# Reading a Nanobody Interface on an HMA Domain

The target is an HMA domain-containing protein from Bacteroidota; HMA domains are small folds best known for handling metal ions.

Target sequence: METLKFKTNIKCGGCVAAVTPFLNGDEHVENWAVDLESADRVLKVETSHSPQEIQELIKKAGYVAEKIA

The binder is a nanobody, numbered sequentially along the chain shown.

Starting design: QVQLQESGGGLVQAGGSLRLSCAASERLDSILRMGWFRQAPGREREFLAQITIKFDITYYAESVKDRTTISRDNAKNTVYLEMNNLNADDTGIYFCAALDRSYKNSREPYQYWGQGTQVTVSS

Predicted starting complex, target first:
């Protein structure tokens, strides 16, 4: 179980609401939050998923996540 | 099971401030996030603020973000809501809510709710 960080295009409360069911509904996502105050709209996810699996989950919600190196 | 108890409500003059407390029955590090809501008579419950405990990330409703602060004190297992420049539209029952780590499948963003504390703003 690791905390992964992604820069995203999740820009507002409505965008967070749109991704919420995808992240909350995933058994392997233990915790998550989007820092809307950050310039990159950083998503933090506590998960056993790979970075690629999280990216796919966010894409299904209609947004983009890129792993922060 | 998490029990939540709000306090700090009461009568406040317009232009004044409030500071509400929400004491949790569990340590805050076992809680994923906590939030504050309010409900005026005849209105739907309104989201105000949220904190994600582990990440210390806060989120505010646009309508109140310029005068509202959510914070926490881990030693007291308590989350706070401060709101400044109150007006009559801020009158209502204020609720604390939480989601803990044991909740597996939630259609609701929060699983536990306090009973609420009344805030009345006189003009």
């Amino acid at each position: 179980m690791e905390t992964l960080k992604f820069k995203t295009n999740i820009k507002c409360g409505g965008c967070v609401a749109a991704v919420t069911p995808f992240l909350n509904g995933d058994e392997h996502v233990e915790n998550w939050a989007v820092d809307l105050e950050s310039a990159d709209r950083v998503l933090k996810v506590e998960t056993s998923h790979s970075p690629q699996e999280i990216q796919e989950l966010i894409k299904k919600a209609g947004y983009v996540a890129e792993k922060i190196a | 099971q998490v029990q939540l108890q709000e306090s700090g409500g009461g009568l406040v003059q317009a232009g004044g401030s409030l500071r509400l407390s929400c004491a949790a029955s569990e340590r805050l590090d076992s809680i994923l996030r906590m939030g504050w809501f309010r409900q005026a008579p005849g209105r739907e419950r309104e989201f105000l603020a949220q904190i994600t405990i582990k990440f210390d990330i806060t989120y505010y409703a646009e309508s109140v973000k310029d005068r509202t602060t959510i914070s926490r004190d881990n030693a007291k297992n308590t989350v706070y809501l401060e709101m400044n420049n109150l007006n009559a539209d801020d009158t209502g029952i204020y609720f604390c809510a939480a989601l803990d780590r044991s909740y597996k499948n939630s259609r609701e963003p929060y699983q536990y709710w306090g009973q609420g504390t009344q805030v009345t703003v006189s003009s």

Everything here is computed, not measured: a model builds each complex, and the predicted interface is scored to judge binding.

In the starting model, CDR2 does most of the work. F55 lies against target residues T3, N31, W32 and K44, I57 meets A33, V34 and D35, T52 rests on A33, and Y59 covers L36. K54 forms a salt bridge with the target's E46, as does R101 from CDR3. L32, in CDR1, touches N31. This design is the first parent; each variant is compared with the parent of the moment.

## 1. F55->Y and I57->V

Two CDR2 replacements arrive together. F55 sits on T3, N31, W32 and K44, while I57 contacts A33, V34 and D35. What happens when the first gains a hydroxyl and the second loses a little bulk?

The variant is expected to be a much weaker binder, so the parent stays. The model finds no dependable placement for either new residue. Tyrosine's added polarity may suit this partly greasy surface poorly, but the pair alone cannot say which change matters.

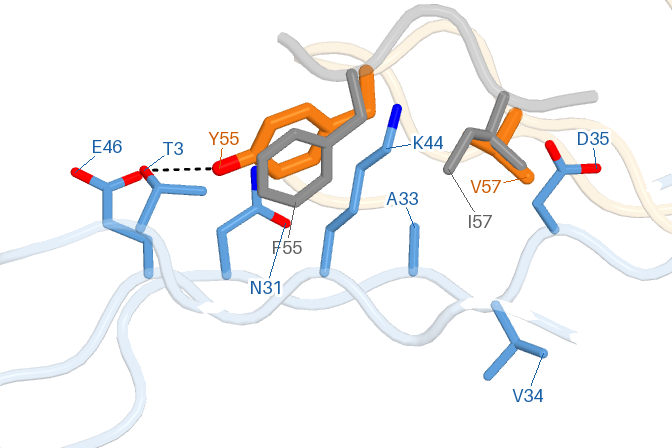
Close-up of F55->Y and I57->V near target residues T3, N31, A33, V34, D35, K44 and E46, with the old side chains gray, the new ones orange and the target blue. Throughout, dashed lines are the polar contacts of just the one model drawn; the description keeps to bonds found in a majority of the models.

## 2. F55->W and I57->V

The same two positions change again, from the same parent, but F55 becomes tryptophan. Does a larger aromatic ring fare differently beside V57?

This variant is expected to be a stronger binder and becomes the parent. W55 keeps all of F55's contacts and adds A33, V45 and E46; V57 keeps A33 and D35 but lets go of V34. Elsewhere, R33 gains hydrogen bonds to N24, N31 and the backbone of W32, while K54 no longer packs against E46. With V57 common to both variants, tryptophan clearly outdoes tyrosine here, probably because it adds broad aromatic surface without a hydroxyl.

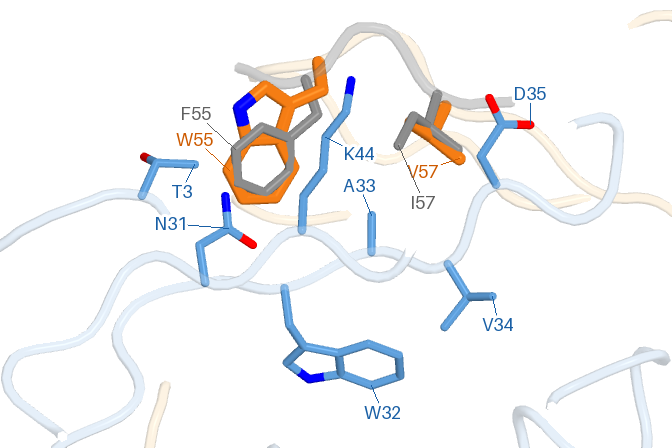
Close-up of F55->W and I57->V near target residues T3, N31, W32, A33, V34, D35 and K44.

## 3. S106->I

S106, in CDR3, only grazes the target's N24 and G25. Would a bulky, greasy side chain make more of this spot?

The variant is expected to bind about as well as the parent, which is kept. Position 106 now hydrogen-bonds to N24, but through its backbone. The isoleucine side chain itself gains no listed contact, which may be why its extra bulk brings no clear benefit.

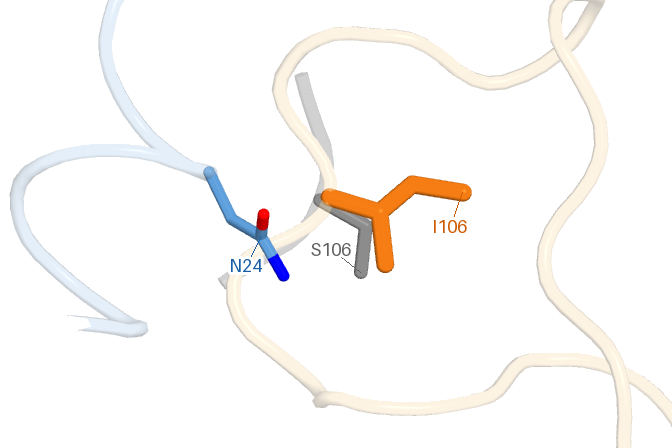
Close-up of S106->I near target residue N24.

## 4. R33->M and Y59->H

In CDR1, R33 hydrogen-bonds to N24, N31 and the backbone of W32, and also packs on W32. In CDR2, Y59 lies on V16 and L36. Can the binder afford to give up that arginine while Y59 becomes histidine?

It is expected to be a stronger binder, and it becomes the parent. M33 makes no steady contact, whereas H59 stays on L36 and hydrogen-bonds to E37. The whole pose shifts: L32 reaches W32, K54 packs on N31, and the backbone of Y60 bonds to E37, but R101 and K104 lose salt bridges to E46 and E30, and R107 leaves P21. Histidine's polar ring plausibly suits acidic E37, yet the two replacements cannot be credited separately.

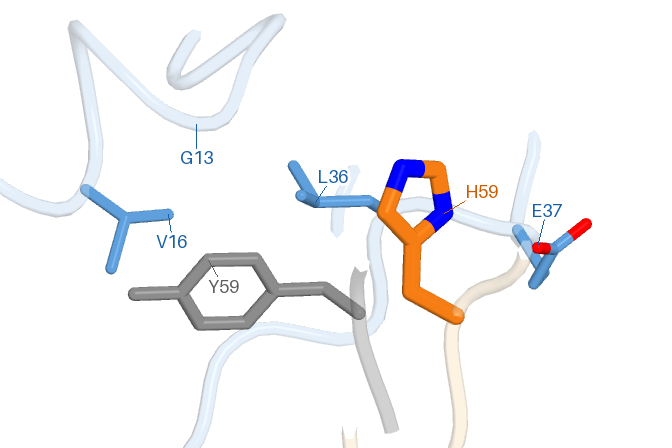
Close-up of Y59->H near target residues G13, V16, L36 and E37.

## 5. T52->L

T52, in CDR2, rests against the small target residue A33. Is there room for leucine?

The variant is expected to be a much weaker binder, and the parent stands. No trustworthy pose emerges for L52. As this is the only replacement, position 52 itself is responsible; the likeliest reason is that leucine is too bulky for the space beside A33.

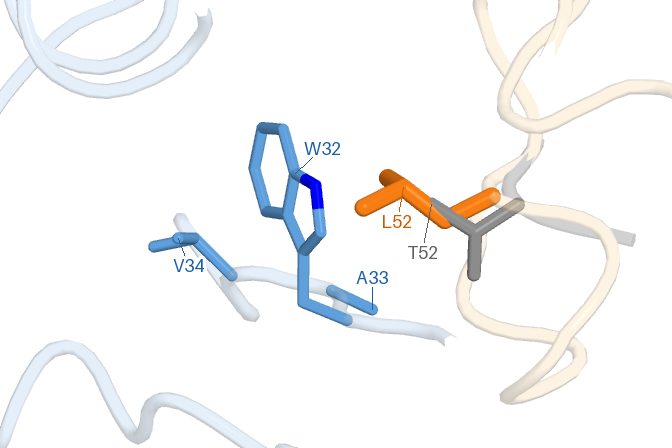
Close-up of T52->L, with the variant laid onto the earlier design's pose, near target residues W32, A33 and V34.

## 6. P109->L

P109, late in CDR3, has no steady contact with the target. Could leucine put this idle position to use?

Yes: the variant is expected to be a stronger binder and becomes the parent. L109 now packs on V16 and A17, two nonpolar helix residues. Greasy contact where there was none is a natural explanation.

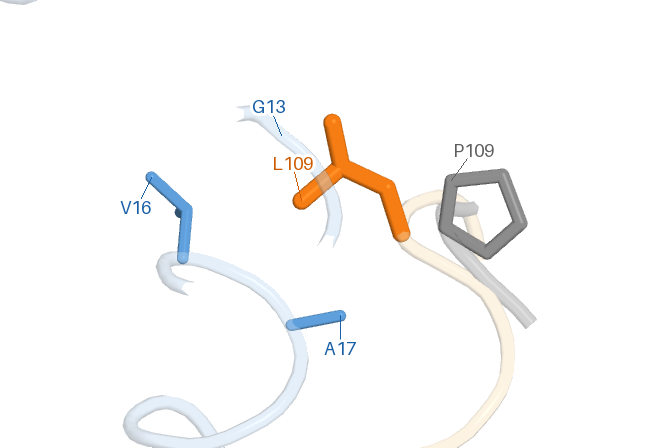
Close-up of P109->L near target residues G13, V16 and A17.

## 7. L32->F and S106->N

L32 packs on N31 and W32, and S106 now sits against P21. What if the first becomes aromatic and the second a larger polar residue?

The pair is expected to be a much weaker binder, so the parent is unchanged. Neither new side chain is placed with confidence. Phenylalanine's greater size may disturb a fitted spot, but the fault could lie with N106 or with both.

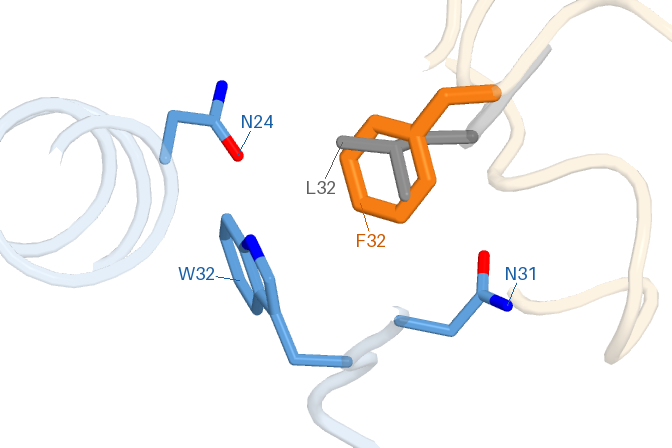
Close-up of L32->F near target residues N24, N31 and W32.

## 8. W55->F

W55 covers T3, N31, W32, A33, K44, V45 and E46. Does trimming it back to phenylalanine, in this changed parent, cost binding?

On the contrary, the variant is expected to be a stronger binder, and it takes over as the parent. F55 retains T3, N31, W32, A33 and K44, giving up only V45 and E46. The contact list alone doesn't explain a gain; perhaps the smaller ring simply fits the shifted pose better.

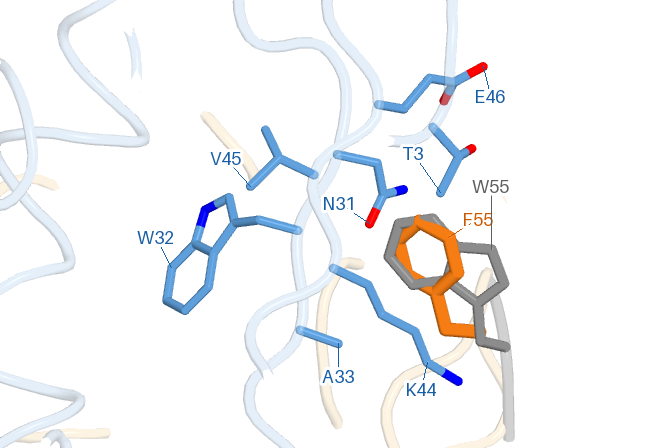
Close-up of W55->F near target residues T3, N31, W32, A33, K44, V45 and E46.

## 9. L109->P

This replacement restores proline at 109, where leucine packs on V16 and A17. Does the position still matter now that F55 is back?

It does. The variant is expected to be a much weaker binder, and the parent keeps L109. P109 has no steady contact, and K104 also loses its packing on G25. Losing leucine's nonpolar contact fits the result, which agrees with the earlier swap in the other direction.

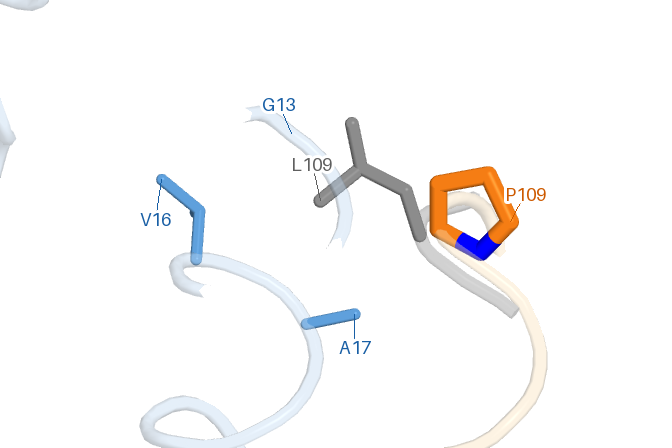
Close-up of L109->P near target residues G13, V16 and A17.

## 10. T52->A, K104->M and N105->Q

T52 packs on A33. In CDR3, K104 packs on P21, N24 and G25, while N105 brushes A17 and P21. What follows when 52 shrinks, 104 loses its charge and 105 lengthens?

The trio is expected to be a stronger binder and becomes the parent. A52 only lightly meets A33, M104 keeps all three of lysine's contacts, and Q105 brushes T20 as well as A17 and P21. Methionine may suit the packing at P21 without carrying a charge, but the gain belongs to the trio.

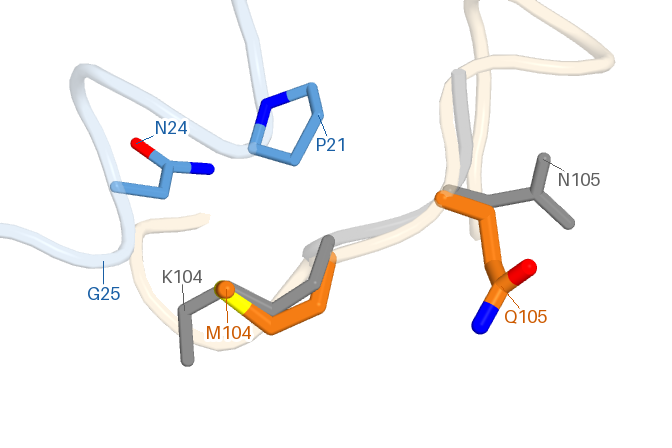
Close-up of K104->M and N105->Q near target residues P21, N24 and G25.

## 11. L32->Q and F55->L

L32 packs on N31 and W32; F55 spans T3, N31, W32, A33 and K44. Can the interface accept a polar residue at 32 and a non-aromatic one at 55?

This variant is expected to be a much weaker binder, leaving the parent in place. Neither residue settles into a reliable pose. Losing greasy surface at 32 and the aromatic ring at 55 could each hurt, and their shares are unknown.

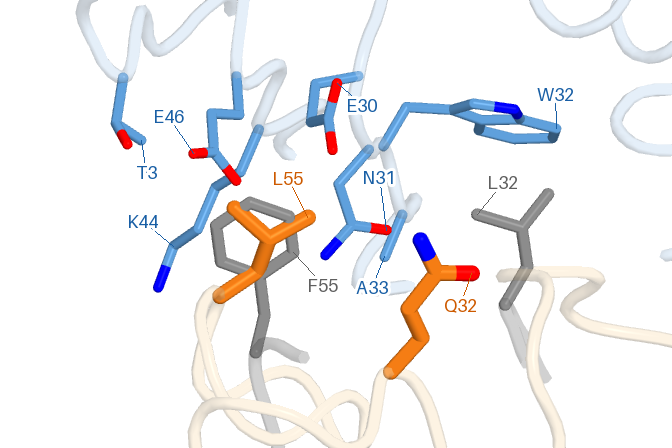
Close-up of F55->L and L32->Q near target residues T3, E30, N31, W32, A33, K44 and E46.

## 12. A52->G, K54->R and R101->S

A52 lightly touches A33. K54 packs on N31 and forms a salt bridge with E46. R101 packs on N24, hydrogen-bonds to it, and also bonds to the backbones of N24, D26, V29 and E30. Which matters more: the charge kept at 54, or the long side chain removed at 101?

The trio is expected to be a much weaker binder; the parent holds. The model gives no reliable contacts for the new residues. Serine is too short to replace all that arginine does, a likely cause, though not an isolated one.

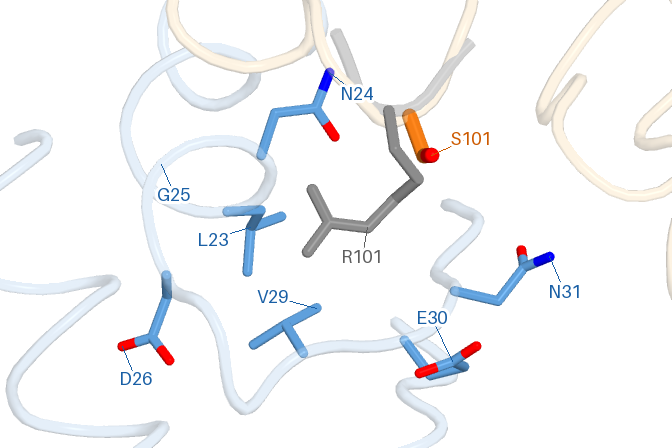
Close-up of R101->S, with the variant laid onto the earlier design's pose, near target residues L23, N24, G25, D26, V29, E30 and N31.

## 13. R101->A, E108->D and L109->A

R101 has the same network around N24 to E30, E108 barely meets A17, and L109 packs on V16 and A17. What is left when all three side chains are shortened?

Little, it seems: the variant is expected to be a much weaker binder, and the parent remains. None of the three is confidently placed. Alanine offers neither arginine's hydrogen bonds nor leucine's greasy reach, so either loss might contribute.

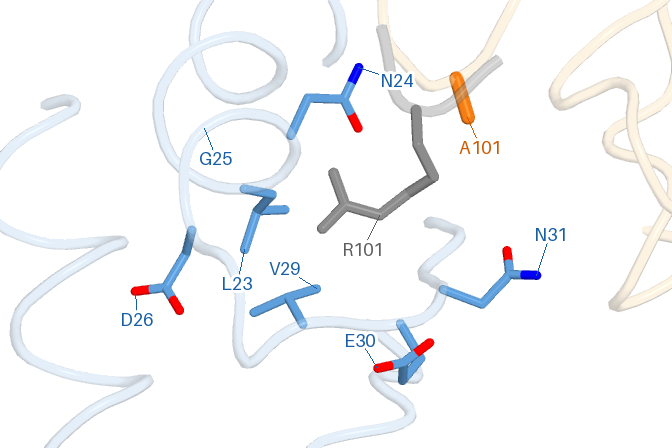
Close-up of R101->A near target residues L23, N24, G25, D26, V29, E30 and N31.

## 14. D100->S and Y103->L

D100 and Y103, both in CDR3, each hydrogen-bond to N24 through the backbone. If the backbone makes the bonds, are the side chains free to change?

Not this pair: it is expected to be a much weaker binder, and the parent stays. S100 keeps its backbone bond, but L103 has no steady contact. M104 leaves N24 and G25, S106 leaves P21, and L99 gains T20. The side chains may help hold the loop's shape, though the contacts cannot show which one matters.

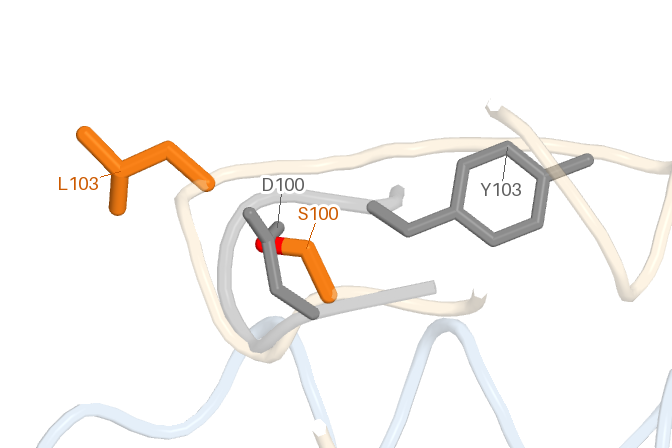
Close-up of Y103->L and D100->S, with the old binder laid onto the new pose; no target residue is close enough to be drawn.

## 15. R101->N, Y103->I and S106->Y

R101 bonds around N24 to E30, Y103's backbone bonds to N24, and S106 packs on P21. Can asparagine, still polar but shorter and uncharged, stand in for arginine while its neighbors change too?

The variant is expected to be a much weaker binder, so the parent is retained. No new residue has a dependable pose. Asparagine's shorter reach is a reasonable suspect, but three replacements share the blame.

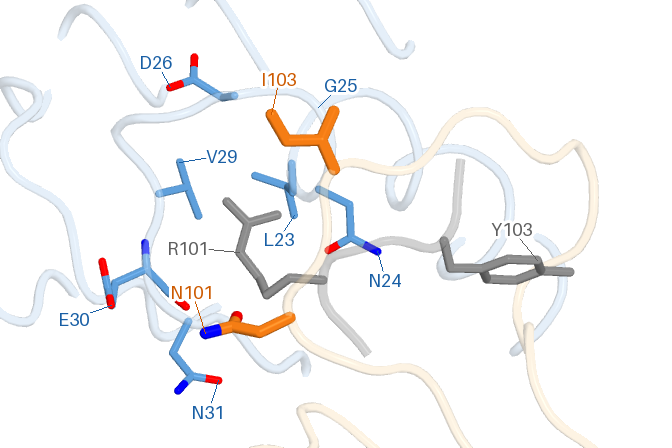
Close-up of R101->N and Y103->I near target residues L23, N24, G25, D26, V29, E30 and N31.

## 16. L32->D, F55->L and R101->Q

L32 packs on N31 and W32, F55 covers the patch from T3 to K44, and R101 holds the N24 to E30 stretch. What happens when 32 turns acidic, 55 loses its ring and 101 loses its charge?

The variant is expected to be a much weaker binder, and the parent is kept. Again the model cannot place the new residues. A negative charge beside W32 looks unfavorable, but no single culprit can be named.

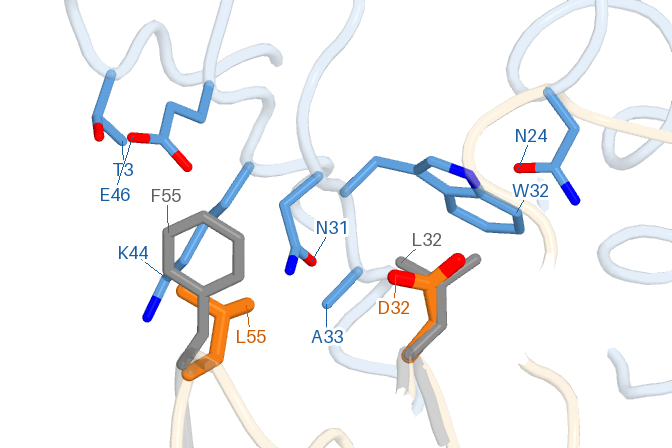
Close-up of F55->L and L32->D, with the variant laid onto the earlier design's pose, near target residues T3, N24, N31, W32, A33, K44 and E46.

## The design that remains

The best design is the parent formed by T52->A, K104->M and N105->Q, on top of the earlier accepted replacements. It is predicted to be a much stronger binder than the starting design, with a confidently modelled interface.

Final design: QVQLQESGGGLVQAGGSLRLSCAASERLDSILMMGWFRQAPGREREFLAQIAIKFDVTHYAESVKDRTTISRDNAKNTVYLEMNNLNADDTGIYFCAALDRSYMQSRELYQYWGQGTQVTVSS

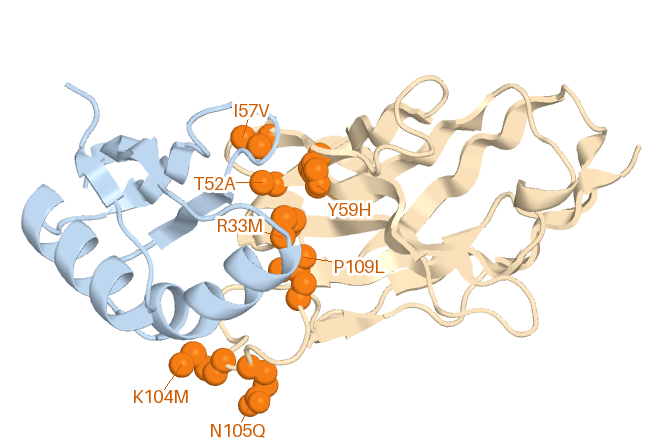
The whole final complex, with the target pale blue, the binder pale orange and the side chains that differ from the start shown as orange spheres.

## What this target wants from a binder

The predictions favor an aromatic, hydroxyl-free residue at 55, over T3, N31, W32, A33 and K44. Phenylalanine and tryptophan both work, tyrosine does far worse than tryptophan in a matched comparison, and leucine fails twice, though always in company. Beside it, position 52 should stay small: leucine alone is heavily penalized.

Position 109 wants greasy leucine against V16 and A17, and proline is disfavored there. Position 32 appears to want leucine near N31 and W32; phenylalanine, glutamine and aspartate all appear in losing variants, never alone.

Arginine at 101 is best kept for its bonds along N24 to E30. Serine, alanine, asparagine and glutamine all accompany large losses, though none is tested by itself. K54 offers a positive charge to E46, and H59 a polar partner to E37, but neither is proven individually. D100 and Y103 are safer left alone, at least as a pair. M33, V57, M104 and Q105 came in with successful groups, so their separate value remains open.